Side-chain substitutions in a nanobody designed against a Chloroflexota NUDIX domain-containing protein

The starting design is a 124-residue nanobody that rests its CDR3 loop on a largely hydrophobic patch of a NUDIX domain-containing protein from Chloroflexota. All structures and effects on binding described here come from computation, and none has been measured.

Target sequence: MAGKRDFGMGQIVEAVSAGAIILREVEGKLKIALAQHQKSPDDWALPKGHVEPGETIEQTARREVYEETGLSNIQLIKYLGLVTRQSVRDTGVIQLKKIHYYLAYSPIGHSEELPTDAKFKGVAWFTPEEILALVPHKEDLTFLKEQLEPLFS

Starting nanobody sequence: QVQLQESGGGLVQAGGSLRLSCTVSGRTSSIVALGWFRQAAGKGREFVAAMDLSSGSTYHTDSVKGRFTISKDSAKNTMYLQMNSLKPEDTAVYYCAHRTVNPTVPHELLYINWGQGTQVTVSS

The two are predicted to dock like this:
Amino acid sequence: MAGKRDFGMGQIVEAVSAGAIILREVEGKLKIALAQHQKSPDDWALPKGHVEPGETIEQTARREVYEETGLSNIQLIKYLGLVTRQSVRDTGVIQLKKIHYYLAYSPIGHSEELPTDAKFKGVAWFTPEEILALVPHKEDLTFLKEQLEPLFS
Amino acid sequence: QVQLQESGGGLVQAGGSLRLSCTVSGRTSSIVALGWFRQAAGKGREFVAAMDLSSGSTYHTDSVKGRFTISKDSAKNTMYLQMNSLKPEDTAVYYCAHRTVNPTVPHELLYINWGQGTQVTVSS
Repeated sequence: MAGKRDFGMGQIVEAVSAGAIILREVEGKLKIALAQHQKSPDDWALPKGHVEPGETIEQTARREVYEETGLSNIQLIKYLGLVTRQSVRDTGVIQLKKIHYYLAYSPIGHSEELPTDAKFKGVAWFTPEEILALVPHKEDLTFLKEQLEPLFS
Repeated sequence: QVQLQESGGGLVQAGGSLRLSCTVSGRTSSIVALGWFRQAAGKGREFVAAMDLSSGSTYHTDSVKGRFTISKDSAKNTMYLQMNSLKPEDTAVYYCAHRTVNPTVPHELLYINWGQGTQVTVSS
């Protein structure tokens, strides 16, 4: 028997999502897209959502970006990596969220930028400095700083 | 996919010249631009020069403007960096890279595949 410590915890439930960090050149600077939640003007998120049956990770990222921001025809640059977030439900079940992110580019003027997902009302473009104050999850901030370090140096 | 291979690095005296080559192979039809970056020991990667393949437009960072010239030979799928009036501060590993997107900002994150690099050392 492997000598690993048993945590004595309940069931672990995994959820797999995909999204993108989307760049645009605005007035000579690279900016990053955030989706705005419908309920609050200060509620910003990186666009992402659950992988659906039959989808690849890339297909999910493109679909969720379109649904949450209205950005179509994004140009994928590369796969960046995986963010893992963990929470504990009231039942004691551990929810493990795995989020795959692509780096992408969206040229100005190629999309209507109108979400089709009712939970979102728009997209806006932020400098790397502004992103540090607006992205709500520290795991996402750590990922951004590590994977896109040249933007934050 | 796309593969890039640098050559032409070496040791040169200050005031001298070198020509770097970047041979491009694989699926090249999606390439929008080719670029040169450099990394000195203990420093971040710095943009040097790029060429937009559709327009032929070139861009150089200020510190090499007038000294370095980027060019291509389309028959050989080769990009060149002619480096004249070399200075000790030009000492670095030089990388070629390509991108498939077309902004004007010379940021390394826009470049997808990279060569292994070629060392340029400029002695005083």

Numbering runs sequentially along each chain, without an antibody scheme. Binder V101 and P103 flank target Y105, also reaching target Q75 and E25, respectively. Binder T104 hydrogen-bonds to target E25, and binder V105 lies against target E25, G28 and L30. Binder H107, E108 and L109 cover the target's helical stretch around P150, while binder L110 and I112 meet the target strand residues L30 and I77. Every substitution below is made in the binder.

The first step, T100D+I112G, gives a better predicted binder. T100 has no stable partner, whereas D100 grazes target Q75. Glycine gives up most of the isoleucine's contact with target I77, but binder L110 now reaches target Y105. The loop may settle differently, though neither substitution can be credited alone. Both are carried forward in the running best.

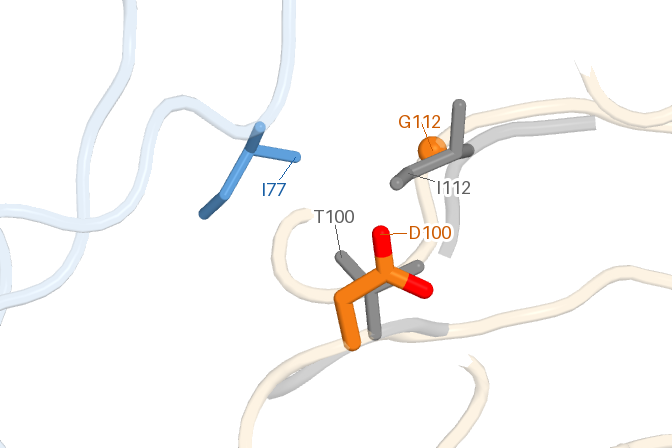
T100D+I112G near target I77, with old side chains in gray, new ones in orange and target residues in blue. Throughout, dashed lines are the polar contacts of just the one model drawn; the text counts only contacts that most of the models share.

V105P+G112V leaves predicted binding about the same and is not kept. The proline trades target G28 for target Y105, and V112 and binder L110 both meet target I77. However, binder V101 leaves target Y105, and target E25 loses its contact with binder P103 and its hydrogen bond to the backbone of binder T104. The gains and losses appear to cancel.

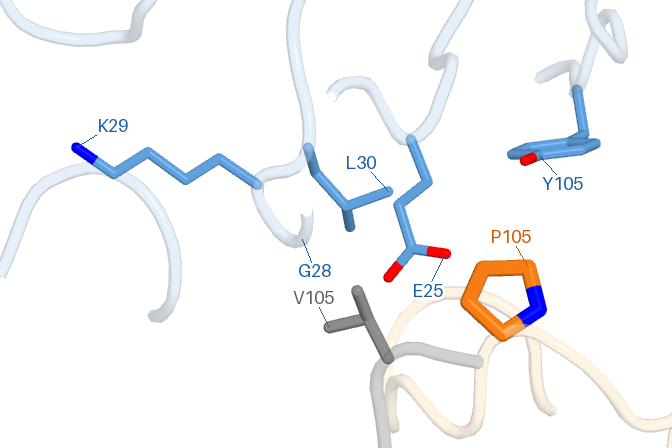
V105P with target E25, G28, K29, L30 and Y105.

With G112A, the modelled interaction is essentially unchanged. Alanine, like glycine, only brushes target I77, and binder L110 slips off target Y105. An added methyl group seems to offer little here, so glycine stays.

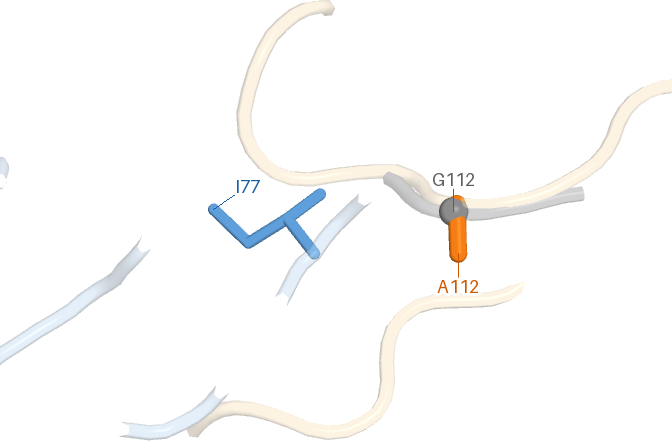
G112A beside target I77.

T104N+L109Y is predicted to diminish binding sharply. In the running best, T104 makes two hydrogen bonds to target E25, one through its backbone, and L109 nestles against target L148 and L151. The variant cannot be placed reliably, so its contacts are unknown. Asparagine may misplace the hydrogen-bonding group, or tyrosine may be too large for the leucine's site.

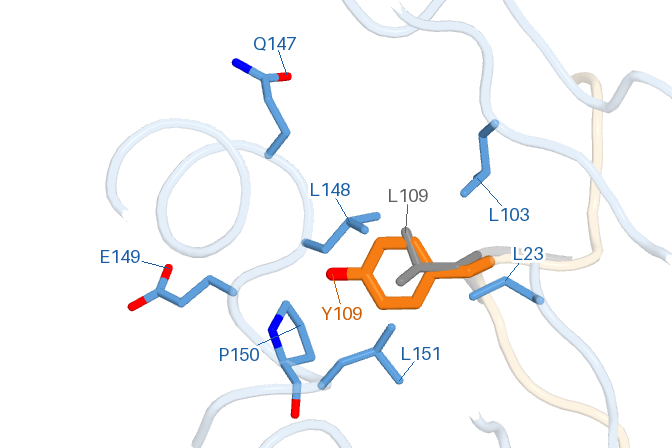
L109Y among target L103, L148, P150 and L151.

The modelled interaction gets much weaker with L109F+Y111G, and the binding position is again uncertain. Phenylalanine keeps the hydrophobic character of L109 but presents a flat, rigid ring to target L148 and L151. Y111 only skims target I77, yet replacing it with glycine could loosen the loop. Either change may be responsible.

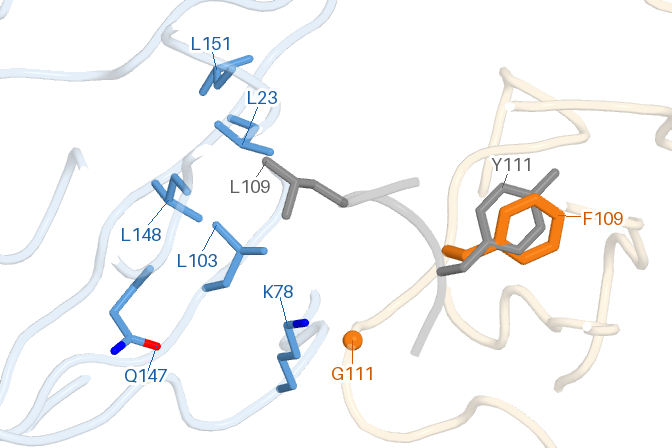
L109F+Y111G, laid onto the earlier design's pose, with target K78, L103, L148 and L151.

H107L+L110Q is a far poorer predicted binder, with no dependable placement. H107 spans target L30, P150 and L151, and L110 bridges target L30 and Y105. The pair removes a ring capable of hydrogen bonding and puts a polar amide on a nonpolar surface, both plausible costs.

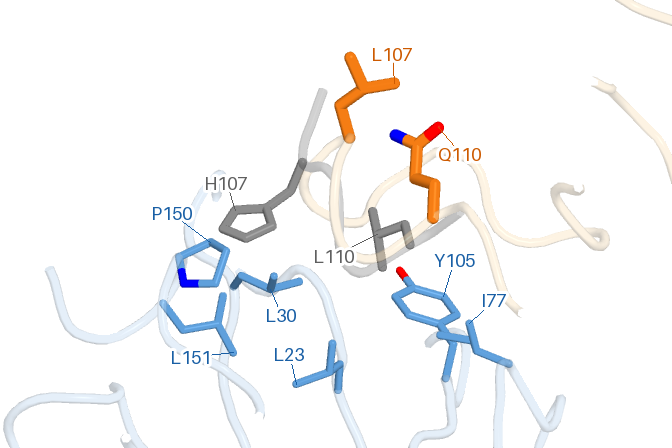
H107L+L110Q with target L30, Y105, P150 and L151.

V101Y+P103L is predicted to bind more weakly. Y101 keeps the valine's contacts with target Q75 and Y105 and adds target I77, while binder L110 gains target L23. The leucine at binder position 103 retains target Y105 but loses the proline's contact with target E25. The extra hydrophobic contact does not appear to make up for disturbing this part of the loop.

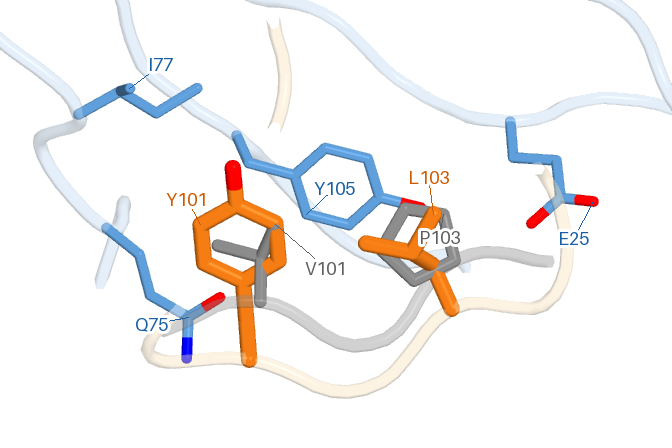
V101Y+P103L with target E25, Q75, I77 and Y105.

P103F alone makes the modelled interaction far weaker and leaves the nanobody without a well-defined position. The compact proline fits against target E25 and Y105, where a phenyl ring probably lacks room and offers nothing to the carboxylate.

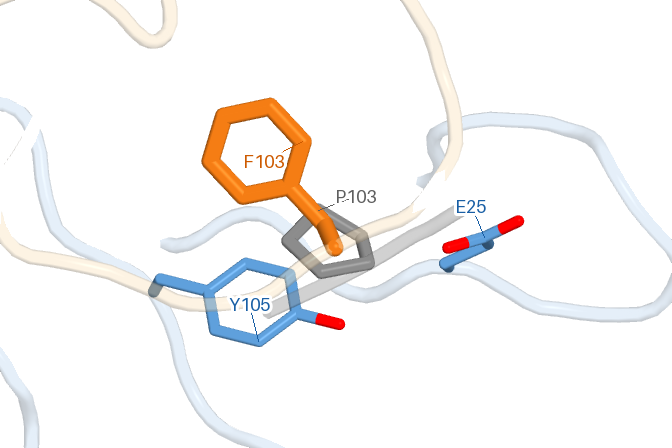
P103F beside target E25 and Y105.

P103H is a poorer predicted binder, by a smaller margin than the phenylalanine variant. Histidine stays against target Y105 but loses target E25. Although it can donate a hydrogen bond, its ring seems badly placed to do so.

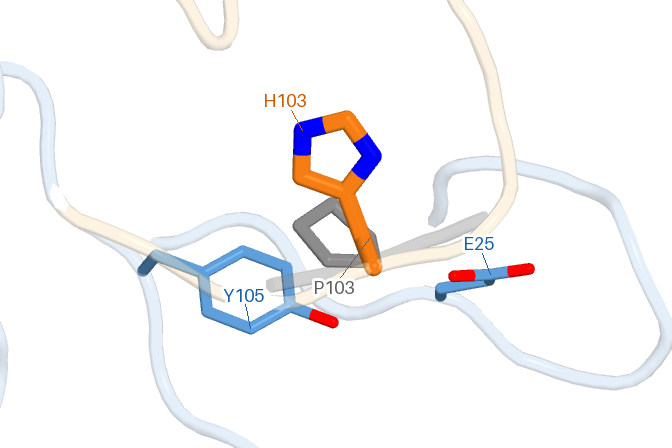
P103H beside target E25 and Y105.

P103Y is predicted to bind much more weakly. The tyrosine only grazes target E25 and no longer rests on target Y105, which also loses binder V101 and L110. A bulky ring here apparently pushes neighbouring residues off the surface.

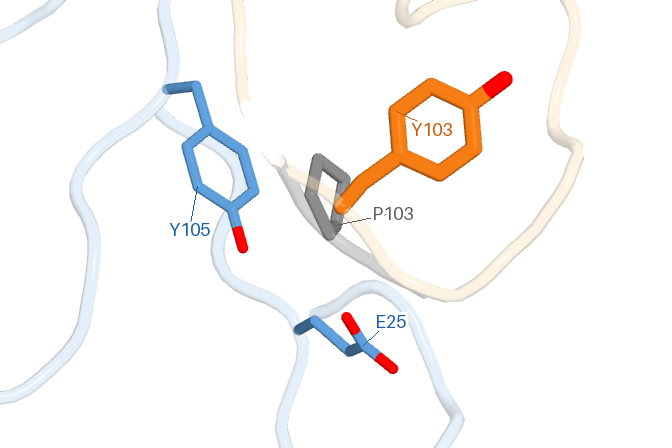
P103Y beside target E25 and Y105.

For P103E+L109Y, the modelled interaction gets far weaker, and no trustworthy arrangement emerges. Glutamate in place of proline would bring a negative charge close to target E25. Tyrosine would again have to fit where L109 meets target L148 and L151, so there are two possible causes.

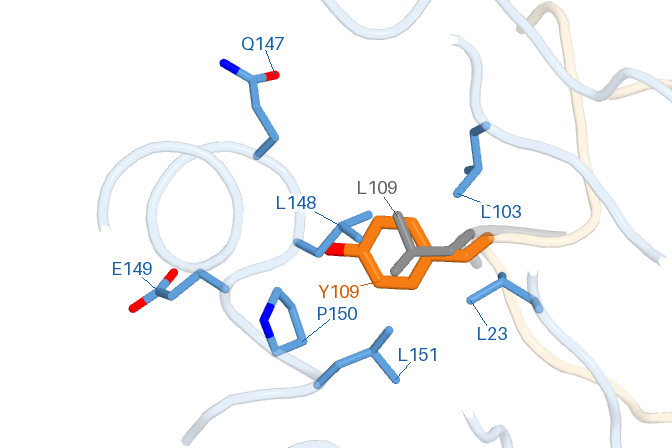
L109Y with target L23, L103, L148 and L151.

P103A+L109R is predicted to diminish binding greatly, and its placement is unresolved. Alanine offers target E25 and Y105 less surface than proline does, while arginine brings a charge to the target's nonpolar L148 and L151. The latter looks chemically more costly, but the pair does not establish this.

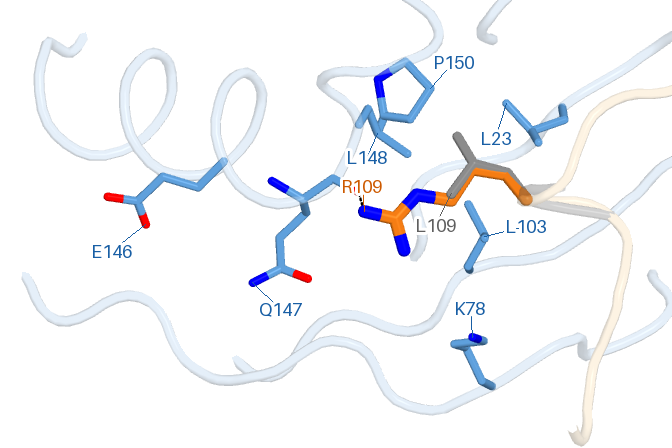
L109R with target K78, L103, E146 and L148.

V101A+P103K is a much poorer predicted binder, also lacking a reliable position. Alanine shortens the side chain that touches target Q75 and Y105. Lysine could in principle pair with target E25, but it may be too long for the proline's place, or any benefit may be masked by the loss of valine.

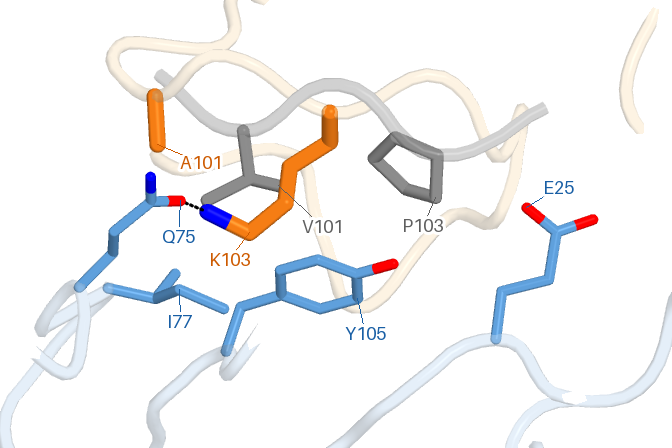
V101A+P103K with target E25, Q75, I77 and Y105.

P103S is predicted to boost binding and becomes the running best. Serine keeps the proline's contacts with target E25 and Y105 and adds a hydrogen bond to that glutamate. Binder V105 gains target L30, although binder T104 loses one of its hydrogen bonds to target E25. Serine probably suits the site because it supplies a donor without the bulk of histidine or tyrosine.

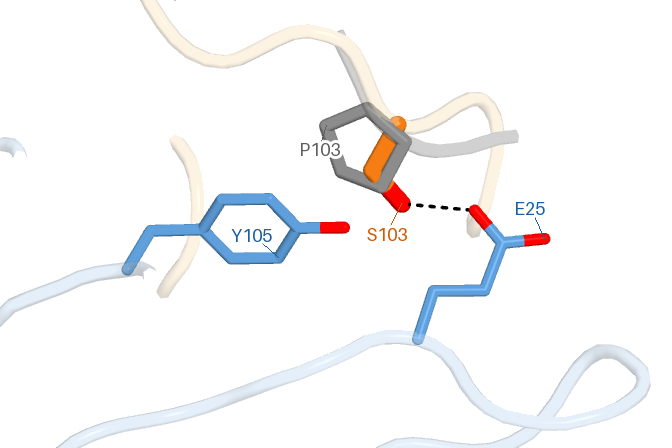
P103S beside target E25 and Y105.

H107I+L109A is predicted to bind far more weakly, and its contacts cannot be assigned. In the running best, H107 lies against target L30, P150 and L151 and hydrogen-bonds to the P150 backbone, while L109 fills the space by target L103, L148 and L151. The isoleucine side chain cannot form that bond, and alanine would leave much of the space empty.

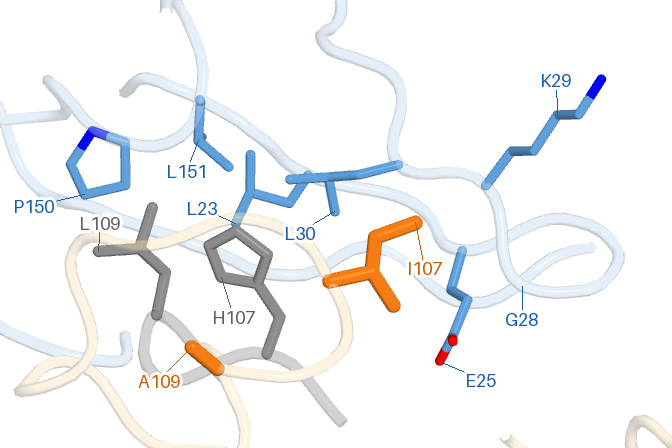
H107I+L109A with target L23, L30, P150 and L151.

The modelled interaction gets stronger with N102E+G112H, and both substitutions are carried forward. N102 only brushes target Q75 and Y105, whereas E102 makes a backbone hydrogen bond with target Y105. Unlike glycine, H112 rests firmly on target I77 and hydrogen-bonds to the backbone of target L76. Binder T104 regains its second bond to target E25 and binder V105 reaches target K29, while binder S103 fits less closely against E25. The new hydrogen bonds plausibly explain the gain, but the two contributions cannot be separated.

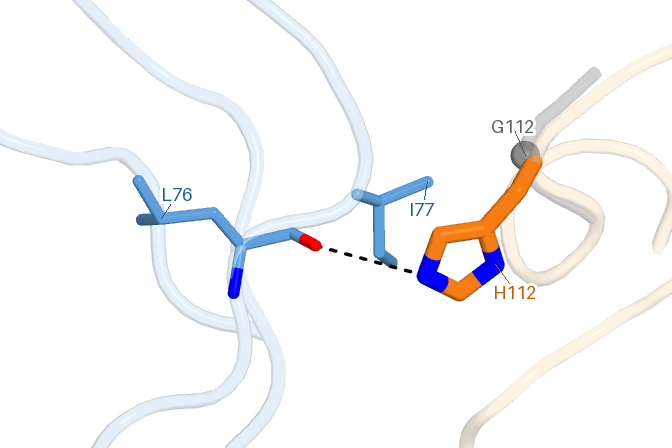
G112H beside target L76 and I77.

S29F+S54A makes no appreciable difference to predicted binding and is not retained. These positions, in CDR1 and CDR2, have no lasting contact with the target before or after substitution.

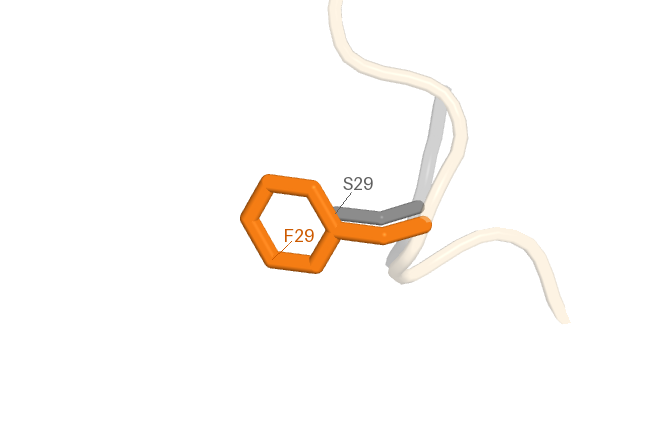
S29F, with no target residue close enough to be drawn.

The best design overall is therefore T100D+N102E+P103S+I112H relative to the start. It is a far better predicted binder than the starting nanobody, and its interface is modelled with confidence.

Final nanobody sequence: QVQLQESGGGLVQAGGSLRLSCTVSGRTSSIVALGWFRQAAGKGREFVAAMDLSSGSTYHTDSVKGRFTISKDSAKNTMYLQMNSLKPEDTAVYYCAHRDVESTVPHELLYHNWGQGTQVTVSS

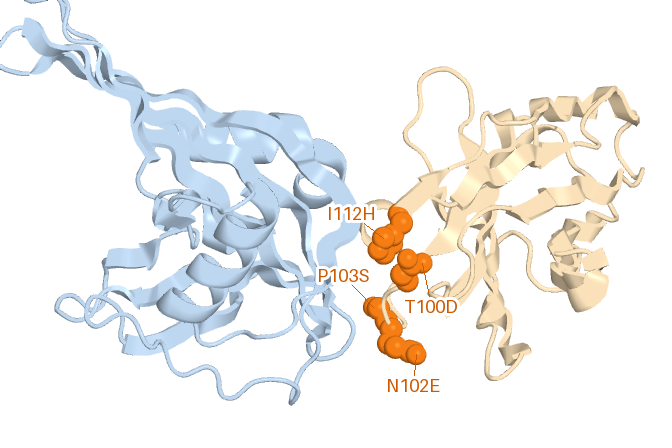
The final complex, with the target in pale blue, the binder in pale orange and side chains that differ from the start as orange spheres.

For this target, the predictions favor a CDR3 that combines a hydrophobic centre with well-placed hydrogen bonds. Binder L109 supplies an aliphatic side chain for target L103, L148 and L151, binder H107 a ring for target L30, P150 and L151, and binder L110 a nonpolar bridge between target L30 and Y105. Binder V101 and V105 add compact hydrophobic contacts. Target E25 is served by the small hydroxyl-bearing residues S103 and T104 of the binder. At the edges, binder D100 and E102 make backbone hydrogen bonds with target Q75 and Y105, and binder H112 pairs a bond to the target L76 backbone with contact to I77, although position 112 also tolerates smaller residues.

The clearest thing to avoid is an aromatic ring at binder position 103. The predictions also favor leaving binder V101, T104, H107, L109 and L110 in place, and especially keeping aromatic, charged or very small residues out of position 109, with the caution that these positions are only ever changed alongside another.